Mutational analysis of an antibody Fv against a MazG domain protein

The target was an NTP pyrophosphohydrolase MazG putative catalytic core domain-containing protein from Actinomycetes.

Target sequence: MANRPPENWRAWMAQVARDVEAGILGPECADAAEMYSDSFLRATDSALEAFEEEMRGLTSPSDDEVFGTVERVVLALNAVDEDPGHDGAGYCTDEREQLCEYIDLTLGEHGVDVAALAARRGINRAEITDAWRDW

Starting Fv: VH: EVQLVESGGGLVQPGGSLRLSCAASGFTFDFDTMNWVRQAPGKGLEWVGQIRSEINNYTTHYAESVKGRFTISRDDSKNSLYLQMNSLKTEDTAVYYCARRLPLLRSIGFYWGQGTTVTVSS VL: DIVMTQTPLSLSVTPGQPASISCKSSQSLVERHGYTYLNWVLQKPGQSPQRLIYEASNLFSGVPDRFSGSGSGTDFTLKISRVEAEDVGVYYCMQSFPGLTFGQGTKLEIK

Backbone model:
Amino acid sequence: MANRPPENWRAWMAQVARDVEAGILGPECADAAEMYSDSFLRATDSALEAFEEEMRGLTSPSDDEVFGTVERVVLALNAVDEDPGHDGAGYCTDEREQLCEYIDLTLGEHGVDVAALAARRGINRAEITDAWRDW
Amino acid sequence: EVQLVESGGGLVQPGGSLRLSCAASGFTFDFDTMNWVRQAPGKGLEWVGQIRSEINNYTTHYAESVKGRFTISRDDSKNSLYLQMNSLKTEDTAVYYCARRLPLLRSIGFYWGQGTTVTVSS
Amino acid sequence: DIVMTQTPLSLSVTPGQPASISCKSSQSLVERHGYTYLNWVLQKPGQSPQRLIYEASNLFSGVPDRFSGSGSGTDFTLKISRVEAEDVGVYYCMQSFPGLTFGQGTKLEIK
């Protein structure tokens, strides 16, 4: 159903590059076609893939087990965001929204009622990553 | 050639409804965040709202002055942006611009349409 | 909501002289990784708005190099080193972090 955010970011960069080459977008847009380095995209993919694998391995998880998986993926993404080896790529508002939504959707796909989980912890659904997220 | 052409403006009574359209051409509309901005006579620019692309789930955001009355939608297959305006008030009188968010490195710029005039009066 | 305050609201300049416009935001416009979400827009008489500057200091293609932008955090400045007749119009600063708001506009006229 939902693509991983790096797949969407690759498609977006490819379209920007085509539009700049065609003269549809001005040269000031050219840098946006390279906004995300390949190492940044692969590292983000790897963090999300590990999260998906953890969720596939859980059977009837407790709330603490679910939040444990969220903590681990958010900490992995913190490390990606902070890594200077990605040529200045990082998570800003657009990336944050997409990544947080993807984590929420992934939990739901594995049978987690995210609204109920958040309510039992006394937080808003939008806040399920906030305790650990540095981006 | 990139163009944004607004249409659907006109005269309408307070409490009425009007639907504006913006036809885009010369670029791939599907990935862009699109905006409506208005300008009342003799006044400055006021952002009305935006609609994000499909990869951002078509999420909309509105200025407080229009929340609950205006609805932004898009049809990517037609390269078209829409503004449905309900419960119109005289303070909604303005030129309405369609504006394309440019894909800049972590910044916002706009490519602007020509505007369409909405007059709300008795 | 972020409030954008421009000064002056009106400016009358002799051709060839410099002009300077200030824009102050009620909150910092700096995003993570140091990017600044401040833009400048010009609306010439009888025309729709047109883009000038993005990320506080970068000129859009086609904008003359007599325009420059500077500032960070909450304080931003647009300068024109030598005003020409084609520069008349209303200048707006605009922020996009978070939400979208415009300054009140600064009308530039030629003496």

All structures and binding changes were computed predictions, and none was checked by experiment.

The first mutant was H:T28N/L:R32K (H: and L: mark the heavy and light chains, target residues are unprefixed, and each chain is numbered sequentially). H:Thr28 had no stable contact, whereas L:Arg32 engaged Asp81, Trp135 and the Asp134 backbone, close to the like-charged Arg96. Predicted binding was essentially unchanged, and the starting Fv remained the working design. Lysine added a salt bridge to Glu82 but lost Trp135, possibly an even trade.

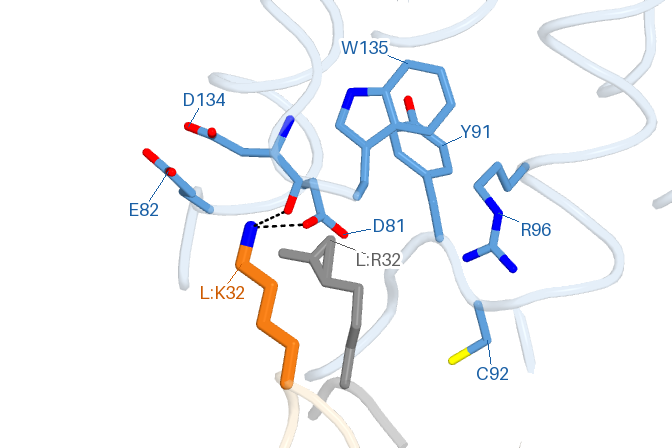
L:R32K near Asp81, Glu82 and Trp135, with the old side chain gray, the new one orange and target residues blue. Dashes in these pictures mark polar contacts in a single prediction; the text follows the consensus of the predictions, so the two can differ.

In L:H33Y/L:F60L, the original histidine hydrogen-bonded to Asp81 and touched Gly90, while the phenylalanine lay against Glu28. The mutant came out about level in the prediction and was not kept. Tyrosine preserved the histidine's contacts and added Cys92, perhaps offsetting leucine's fainter contact with Glu28.

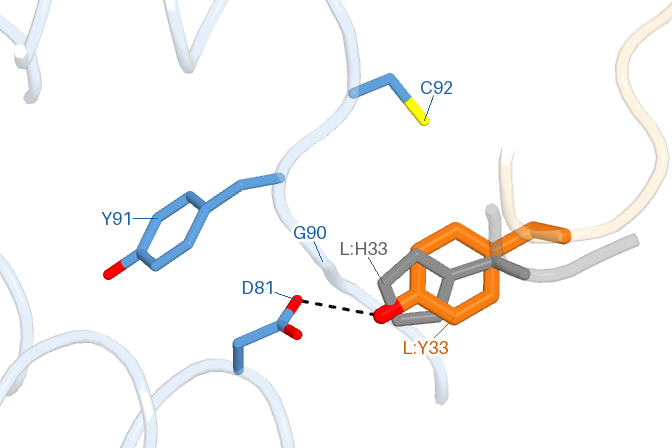
L:H33Y beside Asp81, Gly90 and Cys92.

H:P103L/L:E31M replaced a proline nestled among Trp12, Val16, Leu25 and Cys29, and a glutamate that touched Cys92 and hydrogen-bonded to Thr93. The modelled interface deteriorated. Leucine reached only Trp12 and Ala32, and methionine found no lasting partner, so either mutation could have been responsible.

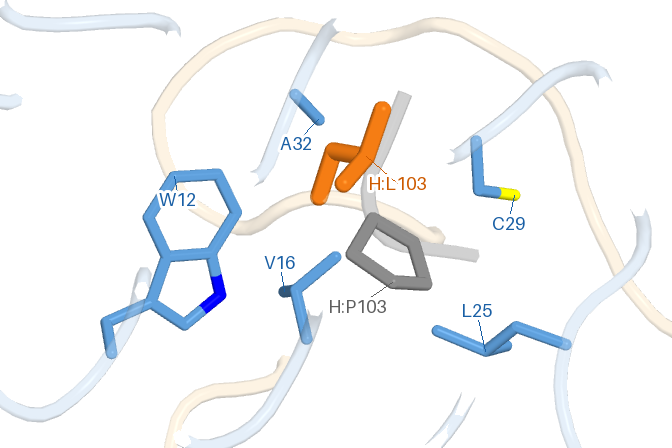
H:P103L among Trp12, Val16, Leu25, Cys29 and Ala32.

H:R52K/H:P103G changed the same proline, together with an arginine salt-bridged to Asp94 and Glu97. The predicted gain was large, and this became the working design. Lysine kept only the Glu97 bridge, and glycine merely grazed Trp12 and Asp94, so their own contacts did not explain the result. Nearby, however, H:Leu104 gained Trp9 and Asp94, and H:Leu105 gained Trp12. Glycine may have let CDR-H3 settle differently, although neither mutation was tested alone.

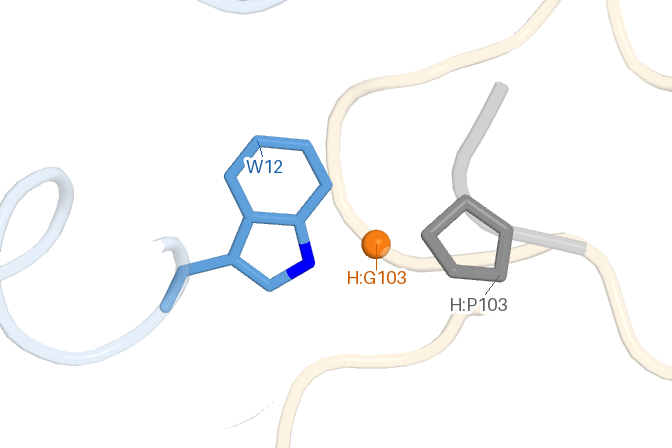
H:P103G beside Trp12, with the old binder superimposed on the new pose.

H:N56D/H:L104Q altered an asparagine that now only skimmed Glu97 and Gln98, and a leucine resting against Trp9, Trp12, Tyr36 and Asp94. The modelled interface improved, and both mutations joined the working design. Glutamine stayed against Trp12 and Tyr36 while hydrogen-bonding to Tyr36, Glu95 and Gln98, and aspartate also bonded to Gln98. An amide probably suited this partly aromatic, partly polar site because it could satisfy groups that leucine could not, though the aspartate may have contributed too.

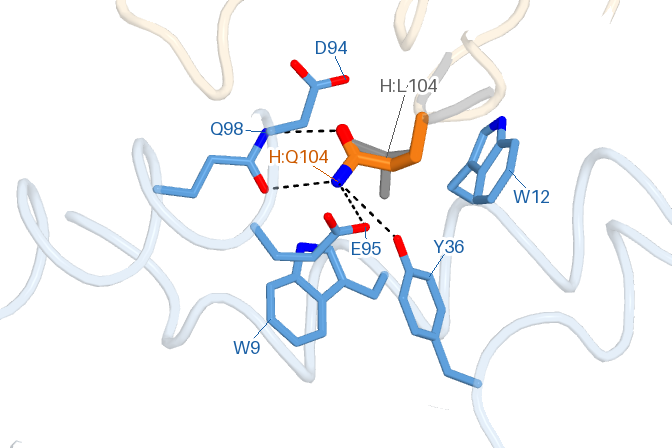
H:L104Q among Trp12, Tyr36, Glu95 and Gln98.

H:G103K/L:Y37I involved two lightly engaged residues, the glycine near Trp12 and Asp94 and a CDR-L1 tyrosine near Cys92. It came out far behind in the prediction. Lysine formed a salt bridge with Asp94, but H:Arg106 lost its own bridge there, H:Asp56 lost its bond to Gln98, and isoleucine made no stable contact. The long lysine may have displaced existing interactions.

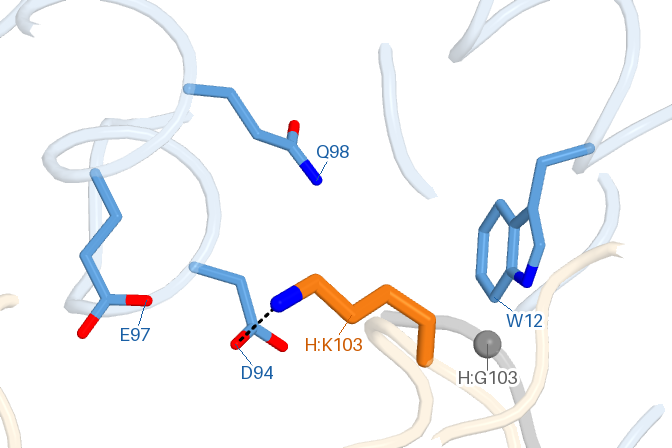
H:G103K near Trp12, Asp94 and Gln98.

In H:T28I/H:L102D, the threonine had been free of the target, while the leucine lay against Leu25 and Cys29. A large predicted loss followed, even though isoleucine reached Gln15 and aspartate hydrogen-bonded to Trp12. A plausible cost was the exchange of hydrophobic contact for a carboxylate facing an already acidic target.

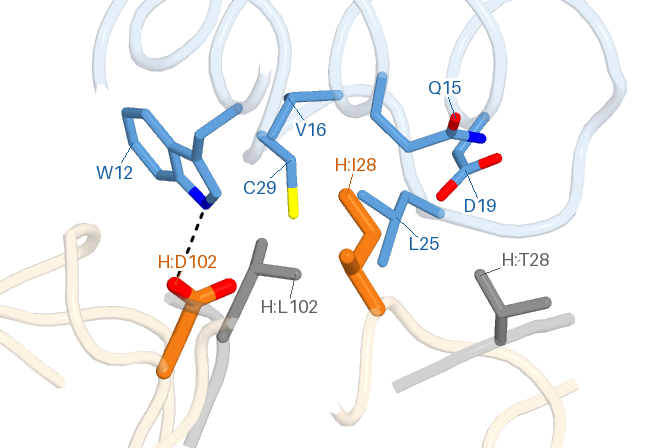
H:T28I/H:L102D with Trp12, Gln15, Leu25 and Cys29.

H:G26F/H:N57Y replaced a glycine at the fringe of Ile24 and an asparagine hydrogen-bonded to Glu101. This mutant fell behind the working design in the prediction. Phenylalanine engaged Ile24 no better, and tyrosine leaned against Ala2, Glu101 and Leu105 without the hydrogen bond. Broader contact apparently did not make up for the lost polar interaction.

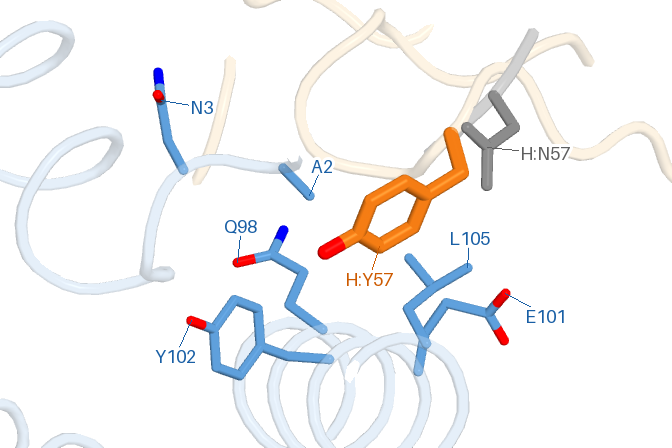
H:N57Y near Ala2, Glu101 and Leu105.

H:Q104K/L:R32Y changed the glutamine bonded to Tyr36, Glu95 and Gln98, and the arginine that held Asp81, Asp134 and Trp135. The modelled interface deteriorated sharply. Lysine lay along the aromatic residues but hydrogen-bonded only to Gln98, while tyrosine gave up the arginine's contacts and just brushed Cys92 and Arg96. Polar losses at both sites probably mattered.

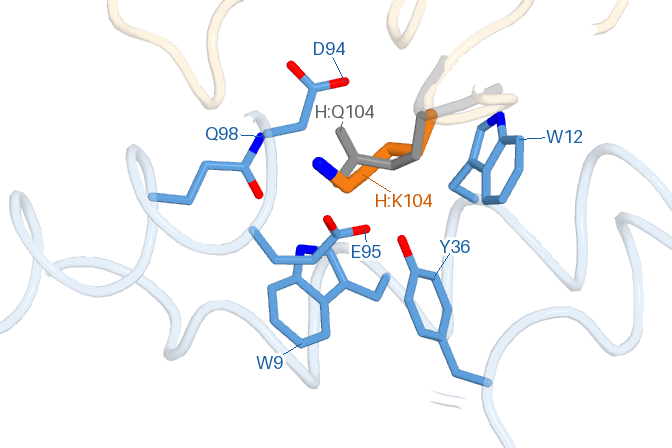
H:Q104K among Trp9, Trp12, Tyr36, Glu95 and Gln98.

H:G103L/H:Q104G altered the glycine skirting Trp12 and Asp94 along with that same hydrogen-bonding glutamine. The result was a large predicted loss. Leucine contacted Trp12, but the new glycine could not reproduce the glutamine's bonds. Emptying that site and adding bulk next door could each have been costly.

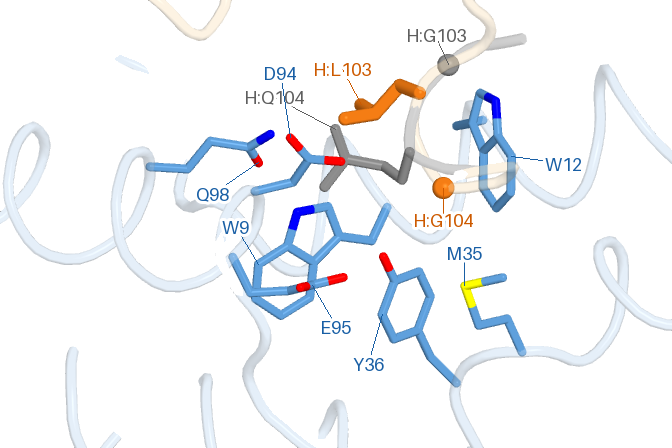
H:G103L/H:Q104G with Trp12, Tyr36, Glu95 and Gln98.

Both CDR-H1 residues changed in H:G26I/H:F27Y had made only marginal contact with Ile24. The pair came out behind in the prediction. Tyrosine sat more firmly against Ile24, isoleucine remained peripheral, and H:Arg106 switched its salt bridge from Asp94 to Glu95. These contacts offered no clear explanation, although both mutants lacking H:Gly26 did worse, which may reflect a backbone preference for glycine.

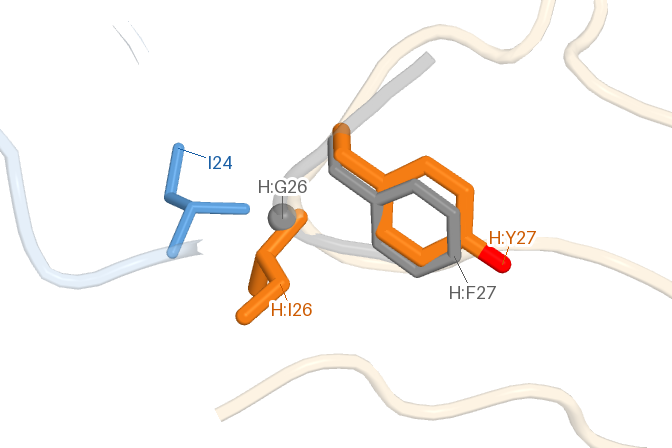
H:G26I/H:F27Y beside Ile24.

H:Q104Y/L:Y54Q replaced the glutamine linking Tyr36, Glu95 and Gln98, and a framework tyrosine lying against Glu28. In the prediction it finished far behind. H:Tyr104 hydrogen-bonded to the backbone of Asn8 and Trp9 instead of the glutamine's partners, and L:Gln54 scarcely reached Glu28. The ring was probably a poor geometric substitute for the amide, though the light-chain mutation may have added to the loss.

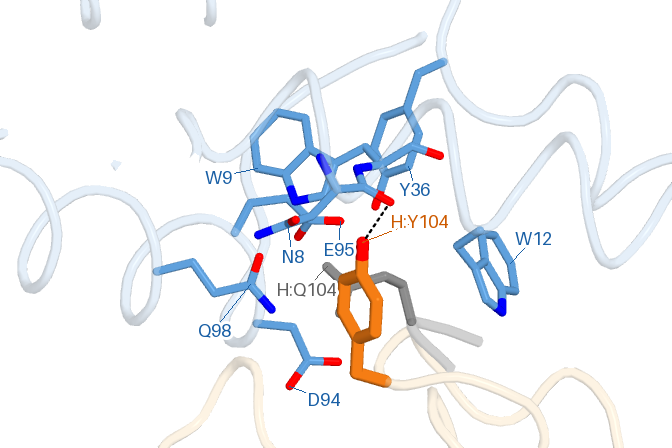
H:Q104Y near Asn8, Trp9, Trp12 and Gln98.

In H:D56A/L:F60H, the aspartate had hydrogen-bonded to Gln98 and the phenylalanine had rested on Glu28. There was a predicted loss. Histidine formed a hydrogen bond to Glu28, but alanine left the target untouched. Because an earlier mutant had tolerated leucine in place of L:Phe60, the missing Gln98 bond seemed the likelier cause.

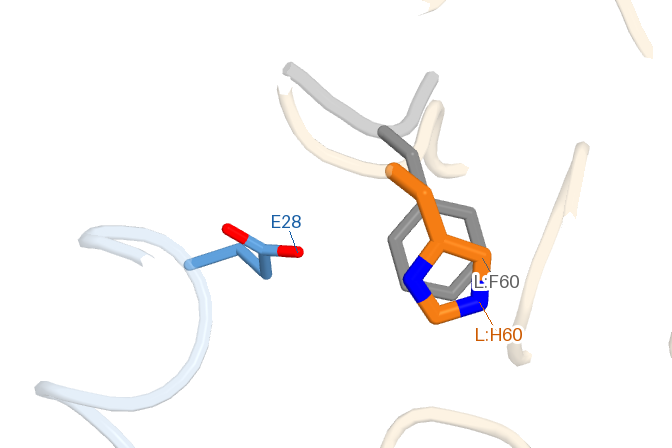
L:F60H beside Glu28.

H:R106P/L:H33K changed an arginine that contacted Thr93 and bridged to Asp94, and the histidine at Asp81 and Gly90. Predicted binding hardly moved, and the working design was retained. Proline kept only a trace of contact with Asp94, whereas lysine formed a salt bridge and a backbone hydrogen bond with Asp81 and touched Gly90 and Cys92. One ion pair may have compensated for the other.

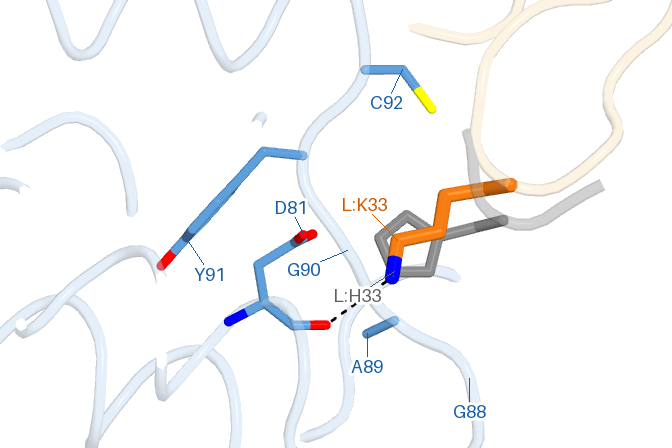
L:H33K with Asp81, Gly90 and Cys92.

The best design overall therefore carried H:R52K/H:N56D/H:P103G/H:L104Q, with the light chain unchanged. It came out far ahead of the starting Fv in the prediction, and its interface was modelled with confidence.

Final Fv: VH: EVQLVESGGGLVQPGGSLRLSCAASGFTFDFDTMNWVRQAPGKGLEWVGQIKSEIDNYTTHYAESVKGRFTISRDDSKNSLYLQMNSLKTEDTAVYYCARRLGQLRSIGFYWGQGTTVTVSS VL: DIVMTQTPLSLSVTPGQPASISCKSSQSLVERHGYTYLNWVLQKPGQSPQRLIYEASNLFSGVPDRFSGSGSGTDFTLKISRVEAEDVGVYYCMQSFPGLTFGQGTKLEIK

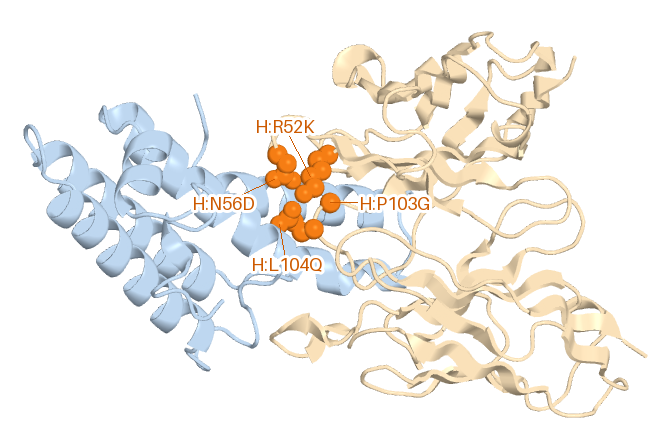
The final complex, with the target pale blue, the binder pale orange and the mutated side chains as orange spheres.

The predictions favored a CDR-H3 with flexible H:Gly103, hydrophobic H:Leu102 against Leu25 and Cys29, H:Leu105 against Trp12, and the amide of H:Gln104 bonding to Tyr36, Glu95 and Gln98. Around it, they favored short polar side chains, H:Asp56 and H:Asn57, facing Gln98 and Glu101. Basic residues met the target's carboxylates: H:Lys52 at Glu97, H:Arg101 at Asp94, L:Arg32 at Asp81 and L:Arg51 at Glu28. L:His33 and H:Arg106 appeared more replaceable. Since all mutations came in pairs, these assignments remained inferences, but the predictions argued against bulk in place of H:Gly26 or H:Gly103, an acid in place of H:Leu102, and giving up the hydrogen bonds of H:Gln104, CDR-H2 or L:Glu31.